The target is a bacterial PTS sugar transporter subunit IIB: MRKYKIIVACGTAIATSTHVALKVEELLQKRGKEVNIVQCRVQEIPSFLDGASVVISTTIVPFDLDIPVIDGIPFLTGVGIKEVINKIDDVLEKEADNSQKQ

The starting design is a 78-residue minibinder: WNLSLKELKKKFKKLLKRLKEIKENAEKLDKEIVQMIINVFEDDFENYLKEGGDDLKRLERIVSRLEKTVKALEEKNQ

Predicted structure:
Amino acid sequence: MRKYKIIVACGTAIATSTHVALKVEELLQKRGKEVNIVQCRVQEIPSFLDGASVVISTTIVPFDLDIPVIDGIPFLTGVGIKEVINKIDDVLEKEADNSQKQ
Amino acid sequence: WNLSLKELKKKFKKLLKRLKEIKENAEKLDKEIVQMIINVFEDDFENYLKEGGDDLKRLERIVSRLEKTVKALEEKNQ
Repeated sequence: MRKYKIIVACGTAIATSTHVALKVEELLQKRGKEVNIVQCRVQEIPSFLDGASVVISTTIVPFDLDIPVIDGIPFLTGVGIKEVINKIDDVLEKEADNSQKQ
Repeated sequence: WNLSLKELKKKFKKLLKRLKEIKENAEKLDKEIVQMIINVFEDDFENYLKEGGDDLKRLERIVSRLEKTVKALEEKNQ
């Protein structure tokens, strides 16, 4: 079973990213995915990109990244969580498929 | 009709005020969670201002995200 590296980014409110990270981990584990969550500030994302499959951010990421950036706000509101987790799941599945075809 | 930078900042402040009213008056929402959401957008706007406060496209994204969030919380509170 592959363990996926996921970045959960915030501005300065670390408690917010912890809430998002816990919810993301819970929901992906229910879908059979083991994850390693790295929490950082948005400015620190480039330092943690190696091996990361996706970034989930509660705040705007003001620069381009080579991996998908997904809005973390639905994990706070509780609205649209299924849609966001499906999107994350799709990103992870697509990456796993590409790795197997090498 | 695109809003000007000044108009977008005014819209942000109006929407943030609405979010704070939701926190105080909502019966079906977790007030601590709504406060976390308030903190997210306050932080986003503060960082935007620290970086110059003149990027129209970035402010449009901040306001759009806040507007969608307010609408989602209003719907959930009904």

The binder's second and third helices cover a site with two kinds of surface. Target residues I73, L76, T77 and V79 form a largely nonpolar patch, with T16 and H19 nearby. The target loops carrying T12, T58, T59 and I60 offer hydrogen bonds, and target D71 adds a negative charge.

All structures and binding effects described here are computed, not measured. Each round mutates the parent sequence, meaning the best binder so far.

Q: What does T69L do to the starting design?

A: It is predicted to impair binding greatly. Leucine lies against target I73 as threonine did, but binder D43 and D44 lose their hydrogen bonds to the target backbone, and binder A72 leaves target V79. The larger side chain may push the helices out of position. The starting design remains the parent sequence.

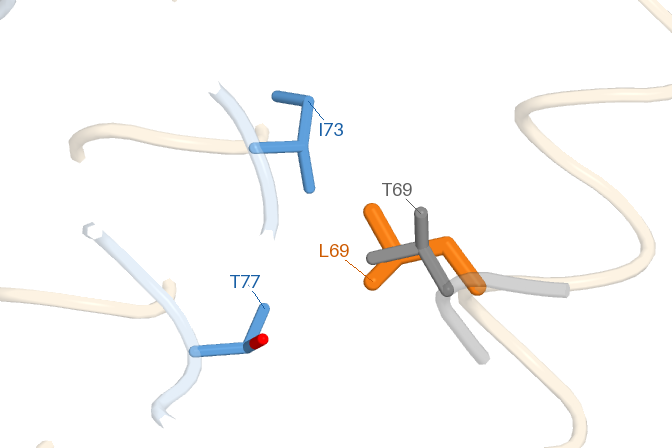
T69L beside target I73 and T77, with the old side chain in gray, the new one in orange and target residues in blue. In every panel, a dashed line is a polar contact in that particular model; the description keeps to bonds found in a majority of the models.

Q: How does F41V/D44T/R61K/A72E fare?

A: The combination is computed to be strongly unfavorable and is dropped. No reliable bound arrangement emerges. In the parent, binder F41 meets target I73, D44 hydrogen-bonds to target T59 and I60, R61 rests on target I60, and A72 meets target V79. With all of these changed together, no single mutation can be blamed.

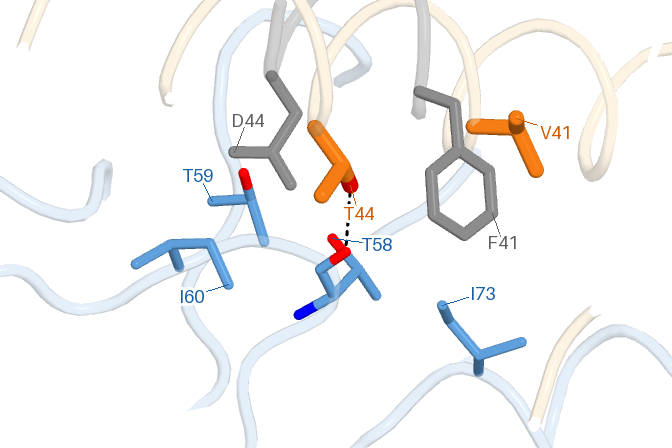
D44T and F41V with target T58, T59, I60 and I73.

Q: What happens with D44I, in the second helix?

A: It is predicted to impair binding severely and is not kept. Aspartate hydrogen-bonds to target T59 and the backbone of target I60, whereas isoleucine only rests against T59. Binder R65 also loses its backbone hydrogen bond to target T58, and binder T69 leaves target I73. This loop appears to need a polar partner here.

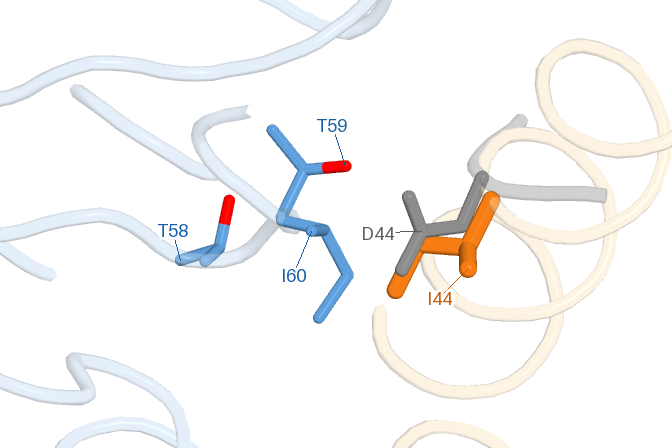
D44I with target T58, T59 and I60.

Q: And D43N, one position earlier?

A: It is computed to be about neutral, so the parent sequence stands. Aspartate hydrogen-bonds to the side chain and backbone of target T12, while asparagine only grazes target G11 and T12. The contacts do not explain why losing those bonds costs so little.

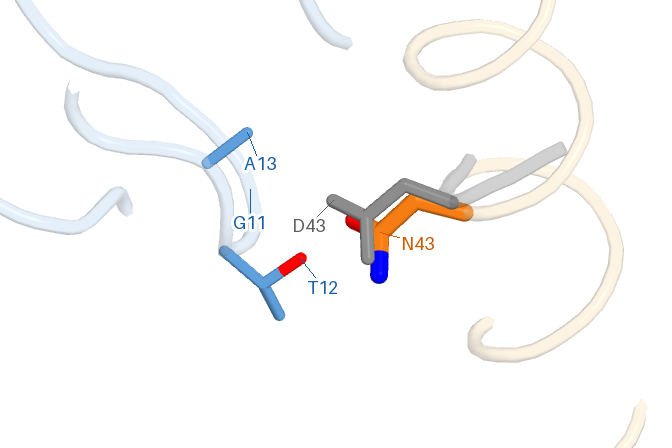
D43N with target G11, T12 and A13.

Q: What is the effect of I33V/R58H/R61S/K76R?

A: The set is predicted to impair binding and is discarded. The shorter V33 keeps target L76 but loses target H19. S61 nearly lets go of target I60 as H58 settles against it, and R76 preserves the lysine's contacts. Binder D44 also loses its bond to the target I60 backbone. Thinner packing may contribute, though no mutation is isolated.

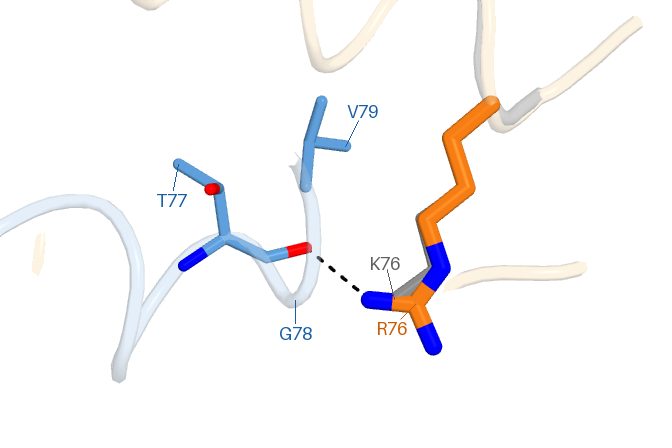
K76R with target T77, G78 and V79.

Q: What comes of I37H/D43Y/R65S/L73N?

A: This round is computed to be highly unfavorable, and the parent stays. The variant has no dependable placement on the target. Polar residues replace binder I37 and L73, which covered target L76 and T77, and serine cannot reproduce the salt bridge from binder R65 to target D71. These changes, or the bulky tyrosine by target T12, could each contribute.

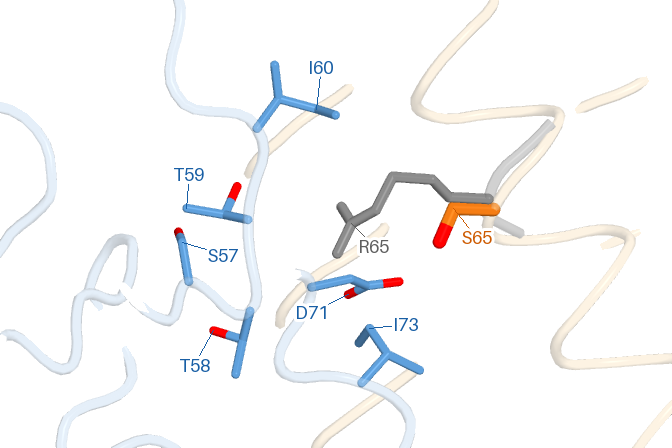
R65S laid onto the parent's pose, near target T58, I60 and D71.

Q: How does the binder respond to V40F/D43L/D44Y/T69S?

A: The mutations are predicted to impair binding greatly, and none is kept. The modelled complex is too uncertain to read. Binder V40 sat among target T16, T58 and I73, where phenylalanine may not fit, and both aspartates that bonded to the target loops are gone. Crowding and lost hydrogen bonds are plausible causes.

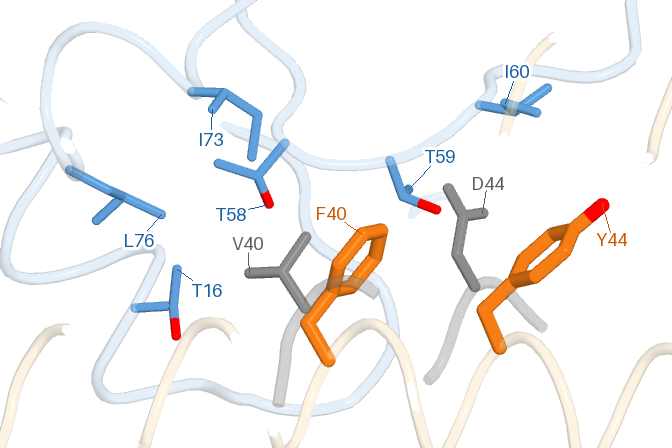
V40F and D44Y with target T16, T58, T59, I60 and I73.

Q: What about I33V/M36V/F41K/A72S?

A: It is computed to be very unfavorable and is set aside. No clear binding mode is found. Binder I33, F41 and A72 lay along the nonpolar patch, while M36 only skimmed the target. Putting a charged lysine by target I73 may be costly, but this round cannot separate that from the rest.

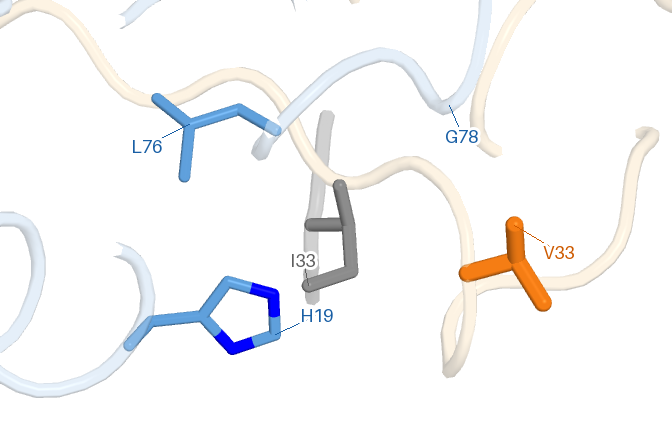
I33V laid onto the parent's pose, with target H19, L76 and G78.

Q: What does A72I do in the third helix?

A: It is predicted to improve binding and enters the parent sequence. Alanine reached only target V79, whereas isoleucine spans target T77 and V79. Fuller coverage of the nonpolar patch seems to outweigh the losses elsewhere: the hydrogen bond from binder D44 to target T59, and the packing of binder T69 on target I73 and binder L73 on target T77.

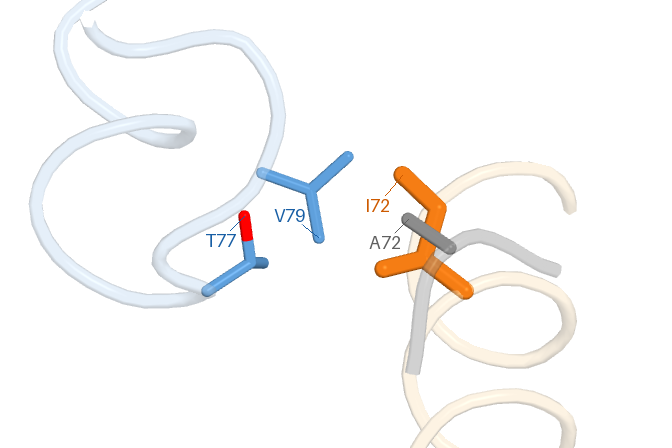
A72I with target T77 and V79.

Q: How does V40S fare on this parent?

A: It is predicted to leave binding about the same and is not adopted. Valine touched target T58, T59 and I73, and serine keeps only T58. Meanwhile binder M36 gains contact with target L76, which may offset the lost packing.

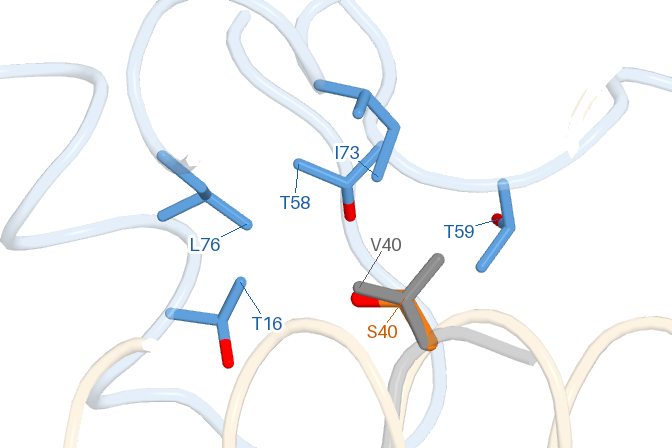
V40S with target T16, T58, T59, I73 and L76.

Q: What follows from F41V/E51R/R65H/L73S?

A: The set is computed to be strongly unfavorable, so the parent is unchanged. The binder finds no convincing position. Its E51 and L73 were marginal contacts, but F41 covered target I73 and R65 bonded to target T58 and D71. Shortening those two side chains is a likely, though unproven, cause.

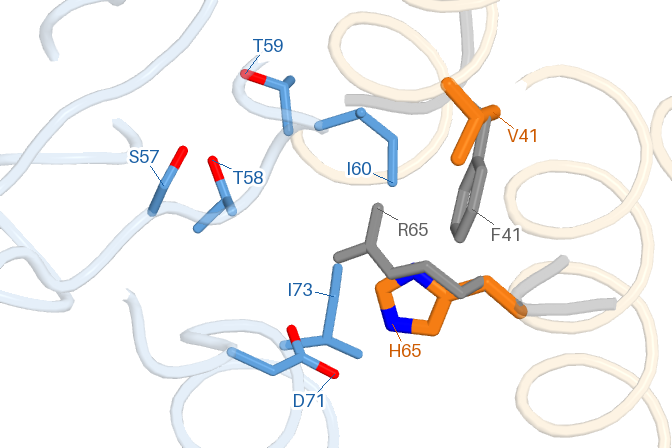
R65H and F41V laid onto the parent's pose, with target T58, I60, D71 and I73.

Q: What is the result of L73Y?

A: It is predicted to impair binding and is dropped. Tyrosine presses against target T77, which leucine only brushed, but binder K76 loses its packing against target V79. The ring may disturb the end of the third helix, so a closer local contact need not help the whole interface.

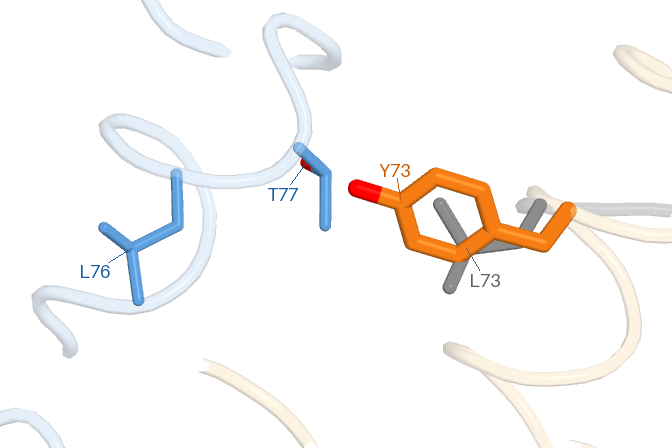
L73Y with target L76 and T77.

Q: What happens with V40S/K57A/R61L/L66V?

A: The combination is computed to be favorable, and all four mutations join the parent sequence. S40 again keeps target T58 while binder M36 gains target L76, although binder I72 loses target T77. L61 takes over from arginine against target I60, plausibly a better match for that nonpolar side chain. Binder positions 57 and 66 have no lasting target contact before or after. Since V40S alone was neutral, the gain probably involves the other mutations, whose shares are unknown.

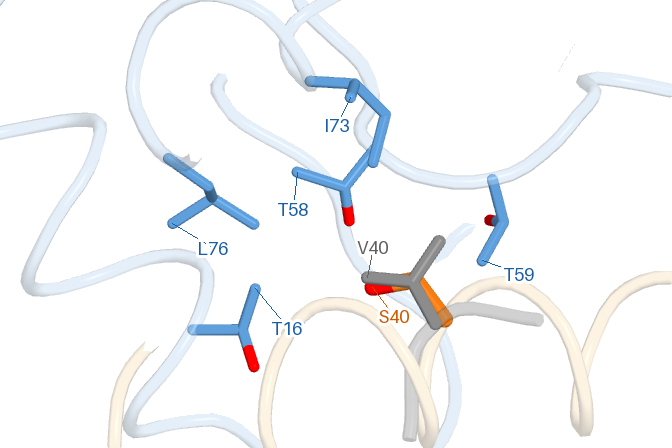
V40S among target T16, T58, T59, I73 and L76.

Q: How does D43H/D44A/E51D/K76A turn out?

A: It is predicted to impair binding sharply and is not kept. No trustworthy complex is obtained. In the parent, binder D43, D44 and K76 hydrogen-bond to the target backbone at T12, I60 and T77, respectively. Replacing them together may release anchors across the whole site.

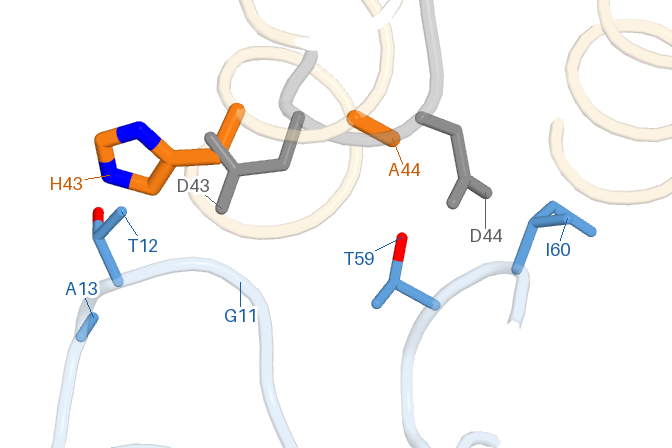
D43H and D44A with target G11, T12, T59 and I60.

Q: And D44Y/L61V/R65Q/K76I?

A: This set is computed to be highly unfavorable and is discarded. Its bound geometry is unresolved. Binder D44, L61 and R65 all met target I60, so much of the grip on that loop changes at once. Glutamine also lacks the charge to pair with target D71, and isoleucine's side chain cannot hydrogen-bond to target T77. Any of these could matter.

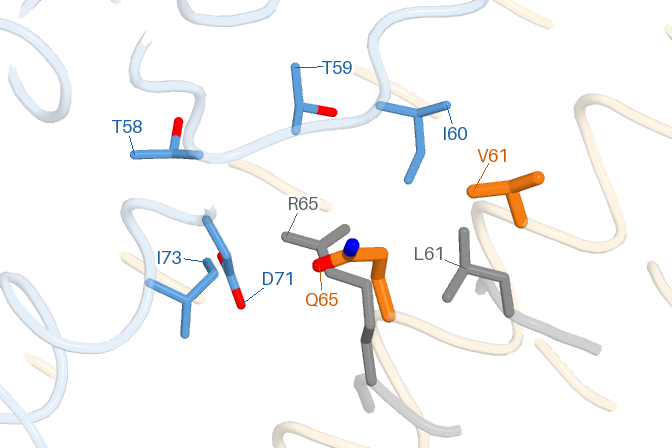
R65Q and L61V with target T58, I60 and D71.

Q: What does K10R do in the first helix?

A: It is computed to be essentially neutral, and the parent keeps its lysine. Neither residue makes sustained contact with the target, and both carry a positive charge, which probably accounts for the lack of effect.

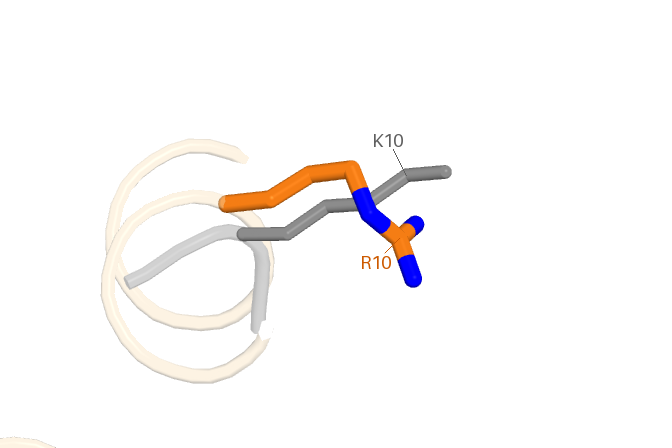
K10R, with no target residue close enough to be drawn.

Q: What is the effect of N39Q?

A: Predicted binding hardly changes, and the parent stands. Asparagine grazes target A13, and the longer glutamine lightly reaches target T12 as well. Both amides seem to stay at the rim without forming a firm interaction.

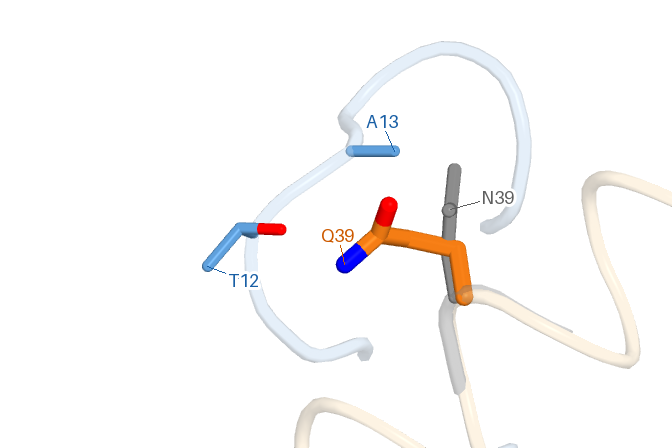
N39Q with target T12 and A13.

Q: How does T69A fare?

A: It is computed to be about neutral and is not carried forward. Threonine only skims target I73 and T77 in this parent, and alanine has no regular contact. Binder R58 gains target I60, while binder K76 loses target V79. Together with T69L on the starting design, this suggests the position tolerates shrinking better than growth.

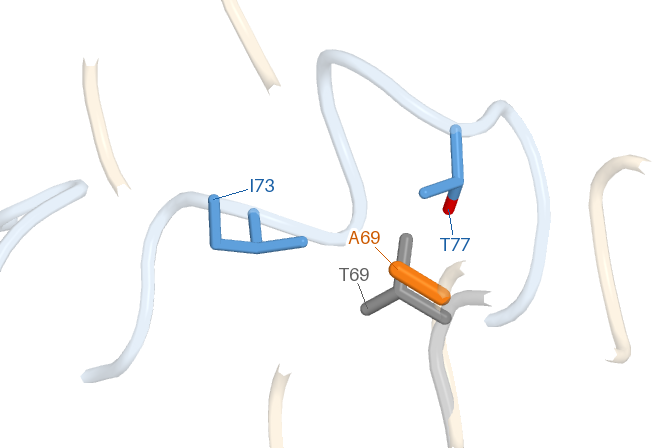
T69A with target I73 and T77.

Q: What comes of M36W/I37Q/S40A/I72Y?

A: The set is predicted to impair binding greatly and is dropped. The binder cannot be placed reliably. Its M36 fitted among target A15, T16, H19 and L76, where tryptophan may be too large. Glutamine makes the contact with target L76 and T77 polar, and tyrosine adds bulk by target V79. Their individual effects remain unknown.

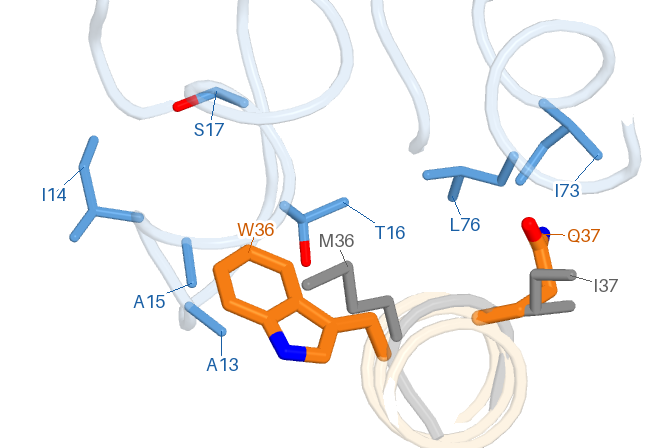
M36W and I37Q laid onto the parent's pose, with target A15, T16, I73 and L76.

The best design overall carries V40S/K57A/R61L/L66V/A72I and is predicted to bind far better than the start: WNLSLKELKKKFKKLLKRLKEIKENAEKLDKEIVQMIINSFEDDFENYLKEGGDDLARLELIVSRVEKTVKILEEKNQ

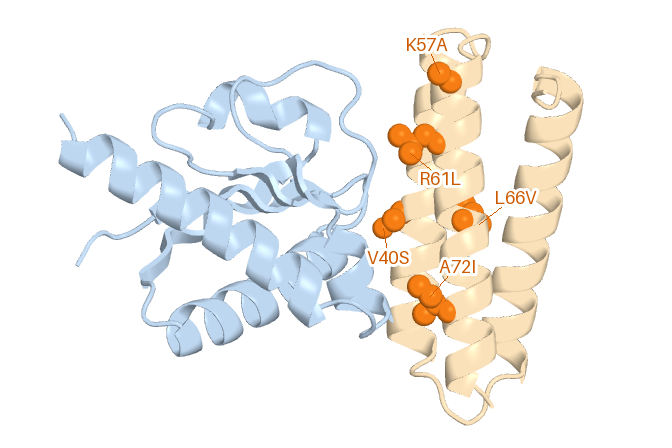
The final complex, with the target in pale blue, the binder in pale orange and side chains that differ from the start as orange spheres.

For this target, the predictions favor nonpolar coverage combined with well-placed polar anchors. Binder I33, M36, I37 and F41 cover the surface from target H19 to target I73, L76 and T77. Isoleucine at binder position 72, against target V79, is the only single mutation predicted to help on its own. Binder L61 and I62 lie against target I60, though the evidence for leucine comes only from a combined round.

Among the polar positions, the predictions most clearly favor aspartate at binder position 44, facing the target I60 backbone. Binder R65 links target T58 and D71, and binder K76 bonds to the target T77 backbone. Both look worth keeping, although they were changed only alongside other residues. Binder position 43 accepts aspartate or asparagine, position 40 valine or serine, and position 69 threonine or alanine.

The predictions disfavor isoleucine at binder position 44, leucine at 69 and tyrosine at 73, as well as replacing several established contacts at once. They favor nonpolar side chains sized to the space available, with the hydrogen bonds to the target's backbone left in place.